# Designing a minibinder against an S100-B-like protein

The site on this S100-B-like protein from Myliobatiformes poses a problem of mixed chemistry. Helical surfaces rich in leucine, valine and phenylalanine lie beside acidic side chains and a loop with accessible backbone carbonyls. A binder must cover the nonpolar surface without depriving the polar groups of partners.

Target sequence: MTELEKCIGALVAIFQNYAGKEGNPNSLNRSEVKDLLKSQLPGLLKNPNDKEGLDKVMMDLNGDGEMDFVEFGQLVILLGAFCHESLKNMPKEKYKA

Starting 63-residue binder: SAAAMMRVLRNNARDQRREVRKAKRRAKAEGGPGAKPTIEEYLEVFVKTRRRYRRARAKVEAQ

In silico complex, binder last:
């Protein structure tokens, strides 16, 4: 199994773990999205203002519906774009293992 | 139809790219060459484009 295949499998497993907690096991409700982001992305959400603003945005995100896996992937790509942009300013030796 | 849904997904990807570009331009205009959008601004892109995606998806599912 390649590293990329492991990454894809991990994304699916993370989604299933949180979606399976309540109600529809194939979608995330508002509470599950919030829990997922807080538990799995603590580094991105360390700033107290980011947490408070993020909570408000997440409430608006889930007002009318639940997030399915495709929508979760759309969110992950945007978060990845943010992280990728942030890494452009870091020396290579800091993030290369 | 599968073809129609693939078009909706493609349009969402293009929409996200367009909105991120707009956010990057605003950040540079307001904060200079090194300024970048915040994570909250990326989440706002997601919210905006997801609303459009859901509308487009609903039209395909109603047909």
């Amino acid at each position: 199994m390649t590293e990329l295949e492991k990454c894809i499998g991990a994304l699916v497993a993370i989604f299933q773990n949180y979606a399976g907690k309540e109600g529809n096991p194939n979608s995330l409700n508002r509470s599950e999205v919030k829990d997922l982001l807080k538990s799995q992305l603590p580094g991105l959400l360390k700033n107290p203002n980011d947490k408070e603003g993020l909570d408000k945005v997440m409430m608006d995100l889930n007002g009318d519906g639940e997030m399915d896996f495709v929508e979760f992937g759309q969110l992950v790509i945007l978060l990845g774009a943010f992280c990728h942009e942030s890494l452009k300013n870091m020396p290579k030796e800091k993030y290369k293992a | 139809s599968a073809a129609a849904m693939m078009r909706v997904l493609r349009n969402n990807a293009r929409d996200q790219r367009r909105e991120v570009r707009k956010a990057k331009r605003r950040a540079k205009a307001e904060g200079g060459p090194g300024a970048k959008p915040t994570i909250e601004e990326y989440l706002e892109v997601f919210v905006k484009t997801r609303r459009r995606y859901r509308r487009a998806r609903a039209k395909v599912e109603a047909q």

All structures and binding effects described here are predicted by computation; none is measured.

The binder has two helices joined by a loop, and helix 2 supplies most of the contacts. Every mutation is in the binder, and each variant is compared with its parent, the best design up to that point.

## I39W and Y53H

In helix 2, binder I39 packs against target L44, L79 and F82, and binder Y53 rests on target E71. With I39W and Y53H, the modelled interaction gets weaker. The tryptophan keeps target F82 but trades the other partners for L45, G53 and L54, while the histidine hydrogen-bonds to target Q74, which loses its bond to binder N12. The new contacts may simply displace better ones.

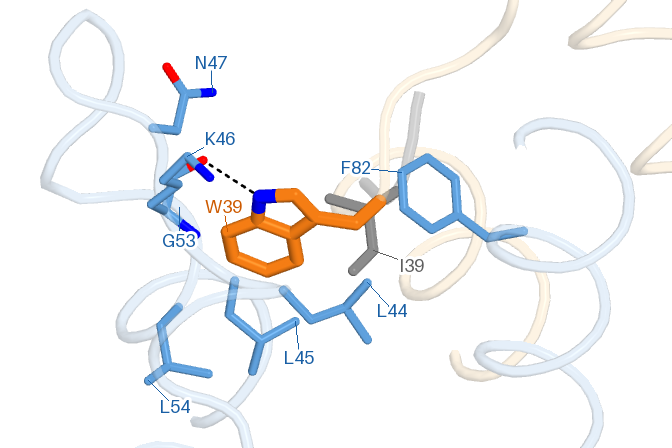
I39W near target L44, L45, L54 and F82, with the old side chain gray, the new one orange and target residues blue. Here and below, any dashes link polar atoms that lie close in one sampled model; the description keeps to bonds found in a majority of the models.

## K36R and Y53D

K36R changes a loop lysine that hydrogen-bonds to the backbone of target E85, and Y53D replaces the ring on target E71. The pair is computed to be unfavorable. The arginine finds a hydrogen bond to target S86, but the aspartate brings a negative charge close to E71, where repulsion is a likely cost.

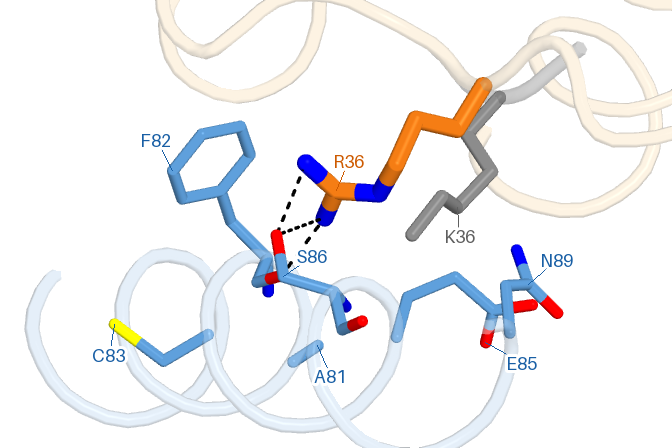
K36R beside target E85 and S86.

## V45F and R50H

Binder V45 contacts target L78, while binder R50 forms a salt bridge with target E71 and hydrogen-bonds to the backbone of L61 and E66. V45F with R50H is computed to be strongly unfavorable, and no reliable binding arrangement emerges. Histidine is shorter than arginine and mostly neutral, and phenylalanine may crowd L78, so either could be responsible.

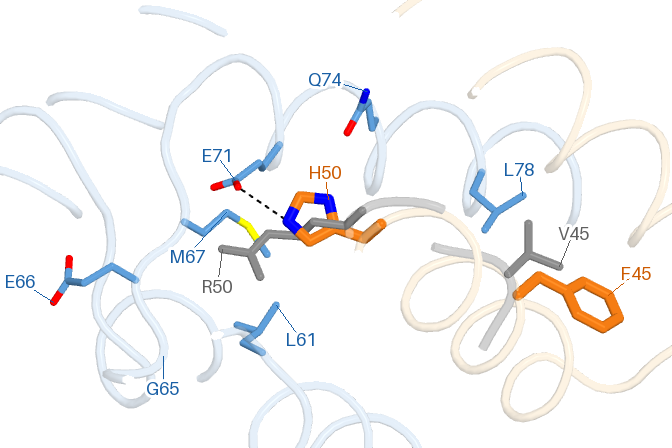
R50H and V45F with target L61, E66, E71 and L78.

## E40I and E41D

Binder E40 only grazes target N49, D50, G53 and L54, and its neighbor E41 has no lasting contact. E40I and E41D make the modelled interaction stronger, and this variant becomes the parent. The isoleucine packs against target D50, G53 and L54, while the aspartate remains unengaged. Replacing a carboxylate near D50 with a nonpolar side chain plausibly relieves repulsion and covers L54, although the two mutations are not tested separately.

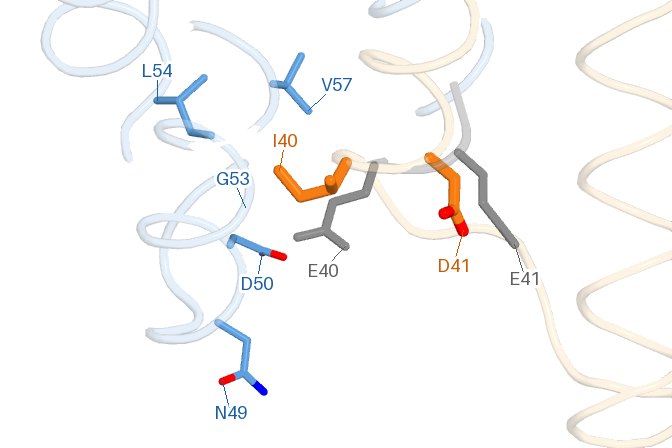
E40I and E41D near target D50, G53 and L54.

## F46V and R57Y

F46V shrinks a ring seated among target M67, Q74, L75 and L78, and R57Y removes a salt bridge to target D68. The modelled interaction gets much weaker, to the point that the binder cannot be placed with confidence. Valine probably leaves the nonpolar surface underfilled, and tyrosine offers no charge to pair with D68.

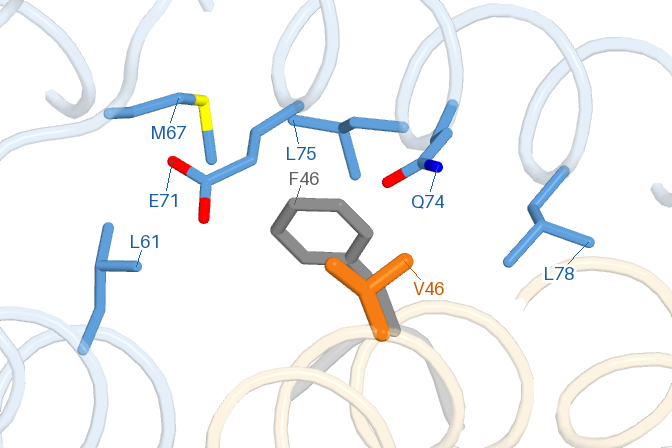
F46V among target M67, Q74, L75 and L78.

## Q16F and K36H

Binder Q16, in helix 1, lies against target L78, and in this parent binder K36 forms a salt bridge with target E85. Q16F with K36H is computed to be highly unfavorable. The phenylalanine reaches no partner beyond L78, and the histidine hydrogen-bonds to target N89 instead of pairing with E85. An ion pair thus appears to be given up for little added packing.

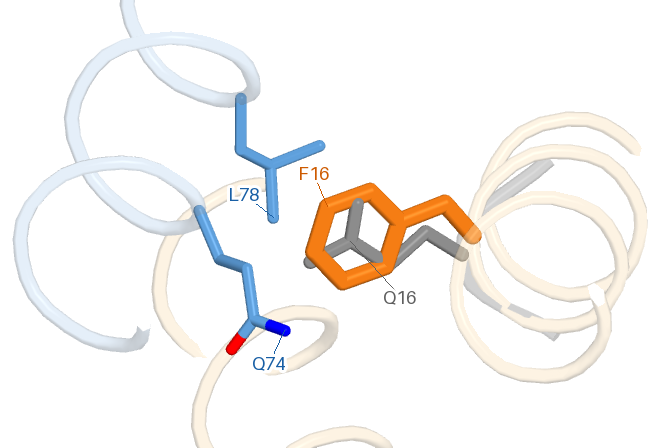
Q16F beside target Q74 and L78.

## Q16M and R54W

Q16M again alters the contact with target L78. R54W replaces an arginine that pairs with target E71 and hydrogen-bonds to the backbone of D64 and E66. The result is a much weaker modelled interaction. The methionine merely brushes target Q74. The tryptophan covers target D64, G65 and E71 and keeps the D64 bond, but loses the E66 bond and the salt bridge, suggesting that bulk poorly replaces charge at this acidic loop.

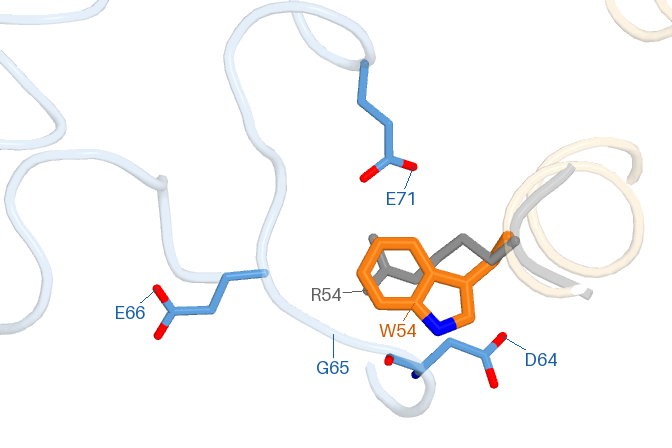
R54W with target D64, G65, E66 and E71.

## K36P and Y42A

K36P removes the lysine paired with target E85, and Y42A removes a helix 2 ring spanning target L78, A81 and F82. Together they are computed to be very unfavorable. The proline scarcely reaches target S86, and the alanine contacts target L79 and F82. Binder V20 and P37 settle onto F82 as binder I39 leaves it, a repacking that apparently cannot make up for the missing ring and charge.

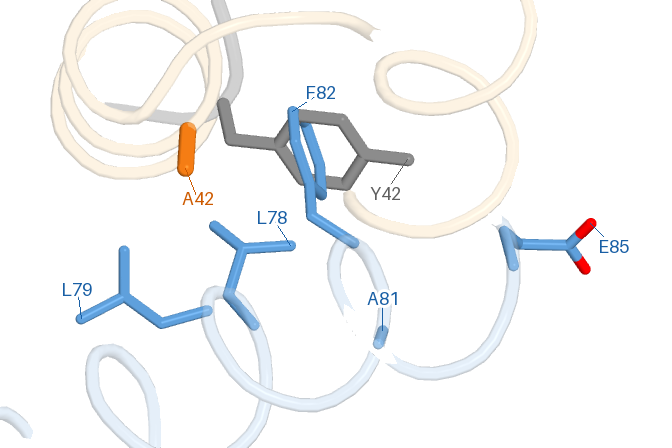
Y42A near target L78, L79, A81 and F82.

## E44A and R54Y

Binder E44 rests on target V57, and binder R54 ties into the acidic loop and target E71. After E44A and R54Y, the modelled interaction is far weaker. The alanine makes only marginal contact with V57, as does the tyrosine with the loop. Binder R57 picks up a salt bridge to E71, but this seems insufficient to offset the lost packing and backbone bonds.

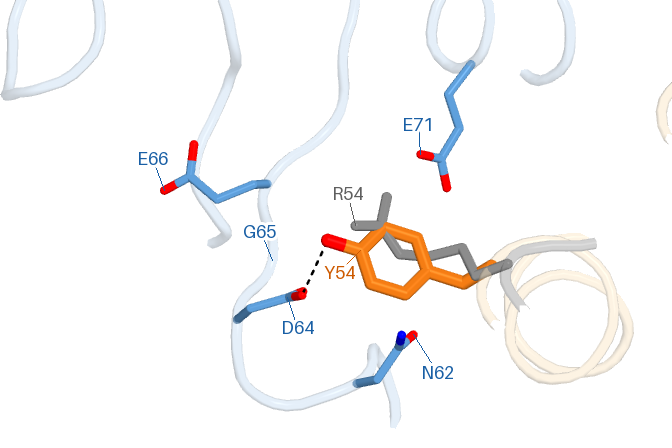
R54Y beside target N62, D64, E66 and E71.

## L43W and R50A

L43W enlarges a side chain on target V57. R50A truncates the arginine that here binds target E71 and the backbone of G65 and E66. This combination is computed to be strongly unfavorable and yields no dependable model of the complex. Alanine cannot make those polar interactions, and tryptophan may be too large for its space.

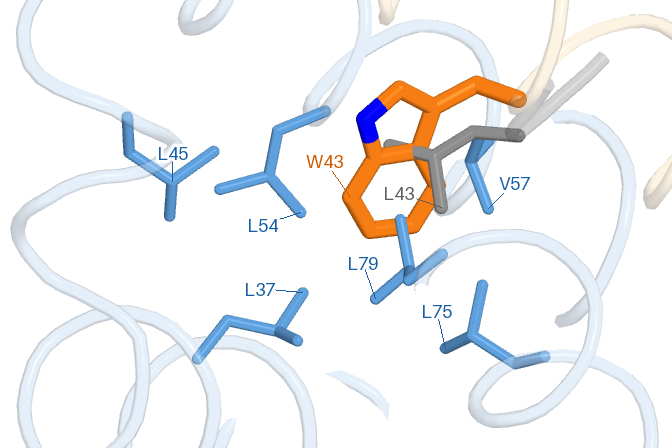
L43W among target L54, V57, L75 and L79.

## Y53A and R54K

Y53A strips the ring from target E71, while R54K shortens the arginine bonded to E71 and the loop backbone. The modelled interaction becomes much weaker. The alanine has no stable contact, and the lysine preserves the salt bridge but not the backbone bonds to target D64 and E66. Arginine's broad hydrogen-bonding group may matter beyond its charge, though the missing tyrosine could also explain the loss.

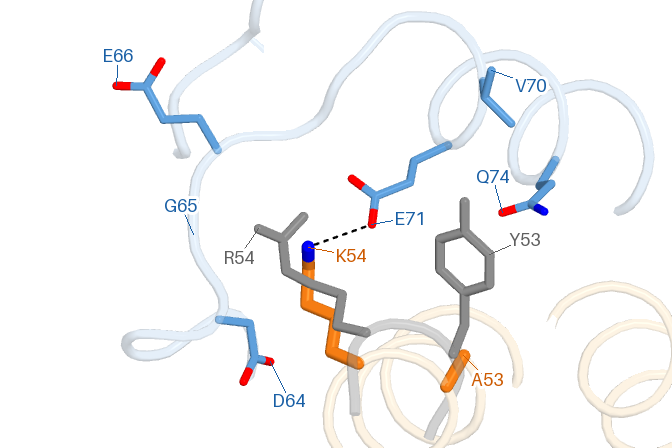
R54K and Y53A near target D64, E66, E71 and Q74.

## A13R and E44M

Binder A13, in helix 1, makes no steady contact, and binder E44 lies on target V57. A13R with E44M is computed to be favorable, so both join E40I and E41D in the new parent. The arginine only skims target I77, whereas the methionine packs against both V57 and D60. A flexible, uncharged chain probably suits a valine flanked by an aspartate better than glutamate does, but a contribution from A13R cannot be excluded.

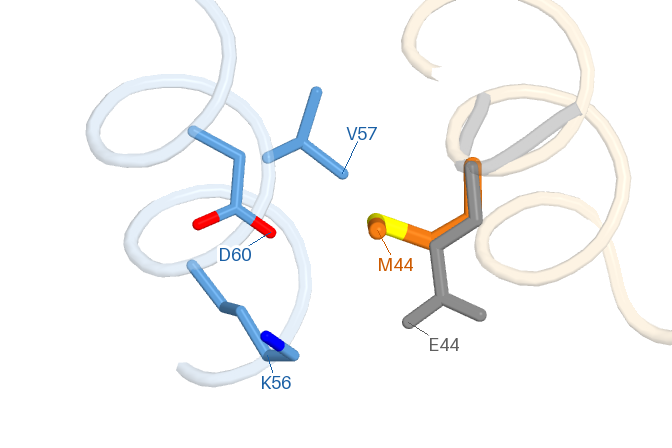
E44M beside target V57 and D60.

## N12W and R57K

Binder N12 hydrogen-bonds to target Q74, and binder R57 pairs with target D68. Introducing N12W and R57K makes the modelled interaction much weaker. The lysine retains the salt bridge, while the tryptophan lies on target E71 and Q74 without the hydrogen bond. Binder Q16 also loses its hold on target Q74 and L78, so the large ring may be dislodging helix 1.

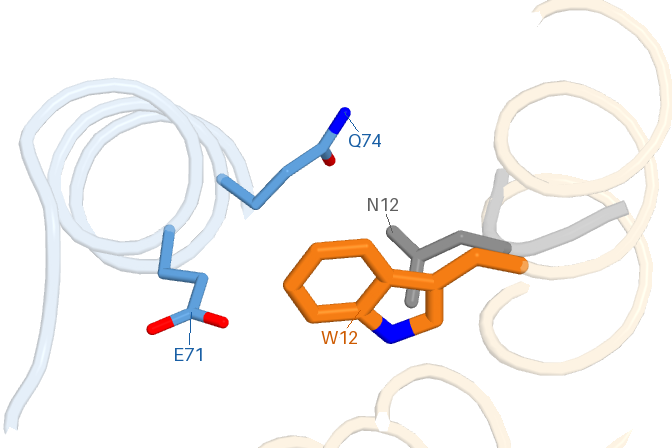
N12W with target E71 and Q74.

## M44L and F46M

M44L alters the side chain on target V57 and D60, and F46M replaces the ring among target M67, Q74, L75 and L78. The change is computed to be unfavorable. The leucine keeps only V57, and the new methionine keeps only L78 while adding target E71. Both substitutes are hydrophobic, which suggests that reach and shape matter too.

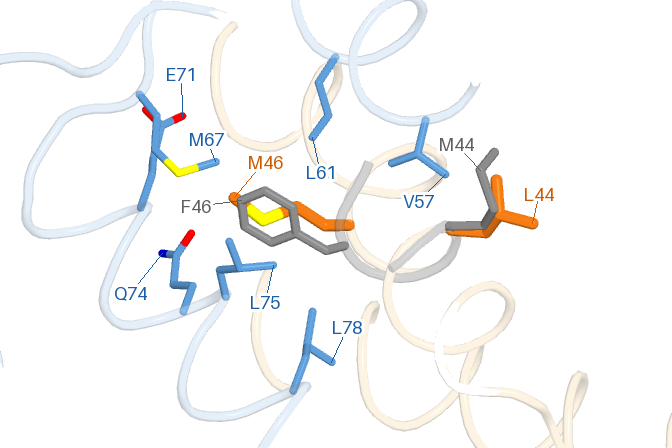
F46M and M44L near target V57, M67, E71, L75 and L78.

## K36V and F46L

K36V removes the charge facing target E85, and F46L puts an aliphatic side chain in place of the ring on target M67, Q74, L75 and L78. A far weaker modelled interaction follows. The valine touches E85 without an ion pair, and the leucine contacts only target L61 and L75. Binder N12 and Q16 lose their bonds to Q74, hinting that the phenylalanine helps position the wider interface.

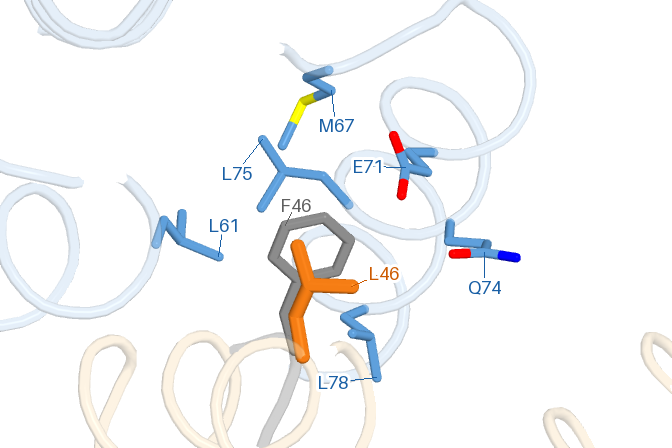
F46L among target L61, M67, L75 and L78.

## R50E and R57Y

Binder R50 binds target E71 and the loop backbone, and binder R57 binds target D68. R50E combined with R57Y is computed to be severely unfavorable. The glutamate sits close to the like charge of E71, and the tyrosine hardly meets D68. Repulsion probably compounds the loss of the salt bridges and backbone bonds.

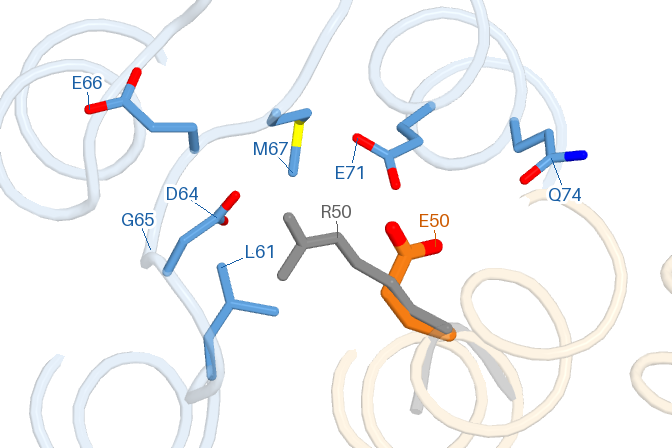
R50E beside target G65, E66 and E71.

## I39Y and R51Y

In this parent, binder I39 contacts target L44 and F82, and binder R51 hydrogen-bonds to the backbone of target D60. With I39Y and R51Y, the modelled interaction gets substantially weaker. Binder Y39 extends to target G43 and L79, while binder Y51 rests on target D64 without the backbone bond. The helix 1 bonds to target Q74 also disappear, so local packing may come at the expense of the overall fit.

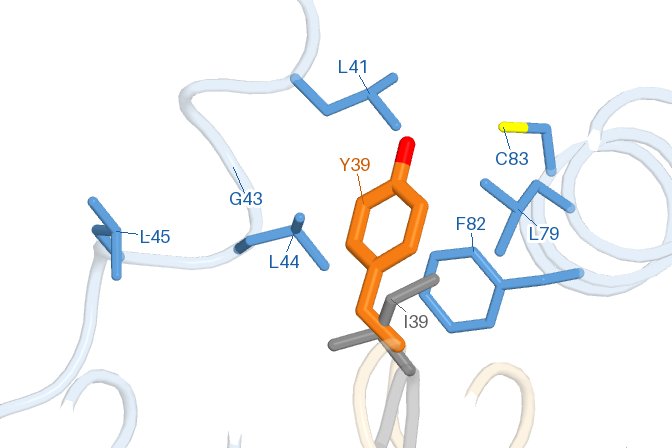
I39Y with target G43, L44, L79 and F82.

## I39M and Y53M

I39M changes the side chain on target L44 and F82, and Y53M changes the one on target E71 and Q74. The variant is computed to be highly unfavorable. Both methionines keep those partners, and binder M39 adds target L79, although helix 1 loosens at Q74. These contacts do not readily explain so large a loss.

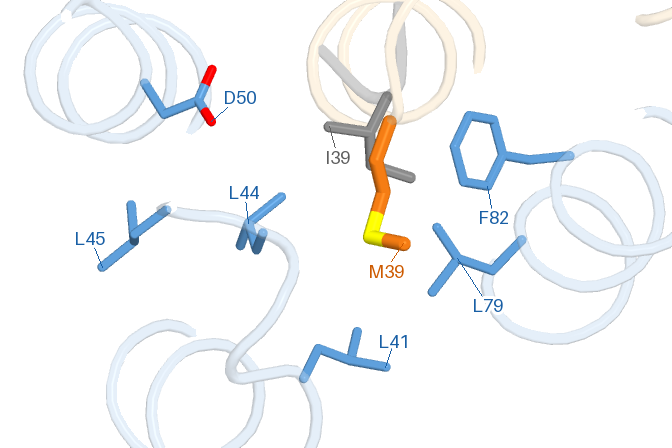
I39M near target L44, L79 and F82.

## What the predictions favor at this site

The best design carries A13R, E40I, E41D and E44M. Its modelled interaction is much stronger than that of the starting binder, and its interface is predicted with confidence.

Final sequence: SAAAMMRVLRNNRRDQRREVRKAKRRAKAEGGPGAKPTIIDYLMVFVKTRRRYRRARAKVEAQ

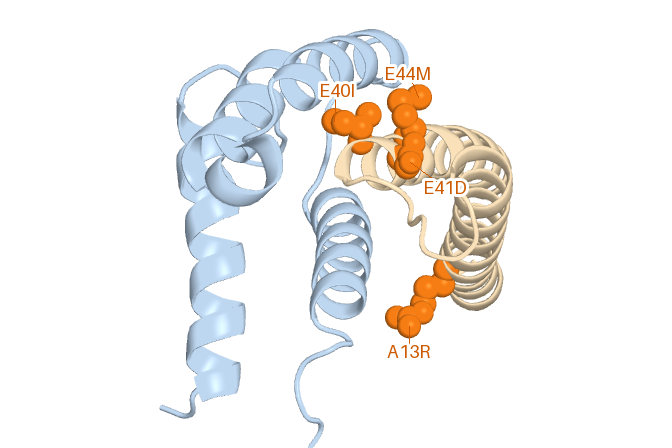
The final complex, with the target pale blue, the binder pale orange and side chains that differ from the start as orange spheres.

Because mutations come in pairs, individual preferences remain inferences. The predictions favor a nonpolar face on helix 2, with aromatic binder Y42 and F46 covering the surface around target L75, L78 and F82, supported by aliphatic I39, L43, V45 and V47. At binder positions 40 and 44, near target D50 and D60, they favor isoleucine and methionine over glutamate.

The acidic region appears to want arginine: binder R50 and R54 for target E71 and the loop backbone, R51 for the backbone of D60, and R57 for D68. Binder Y53 rests alongside on target E71 and Q74. Elsewhere, binder K24 and K36 pair with target E85, and polar binder N12 and Q16 hold target Q74.

The predictions argue against placing acids near target E71, shrinking the binder's interface rings, or exchanging its hydrogen-bonding side chains for bulky aromatics. Added contact alone is a poor guide: binder L43 reaches target L79 in many variants computed to be unfavorable. What the predictions favor is nonpolar coverage that leaves the polar network intact.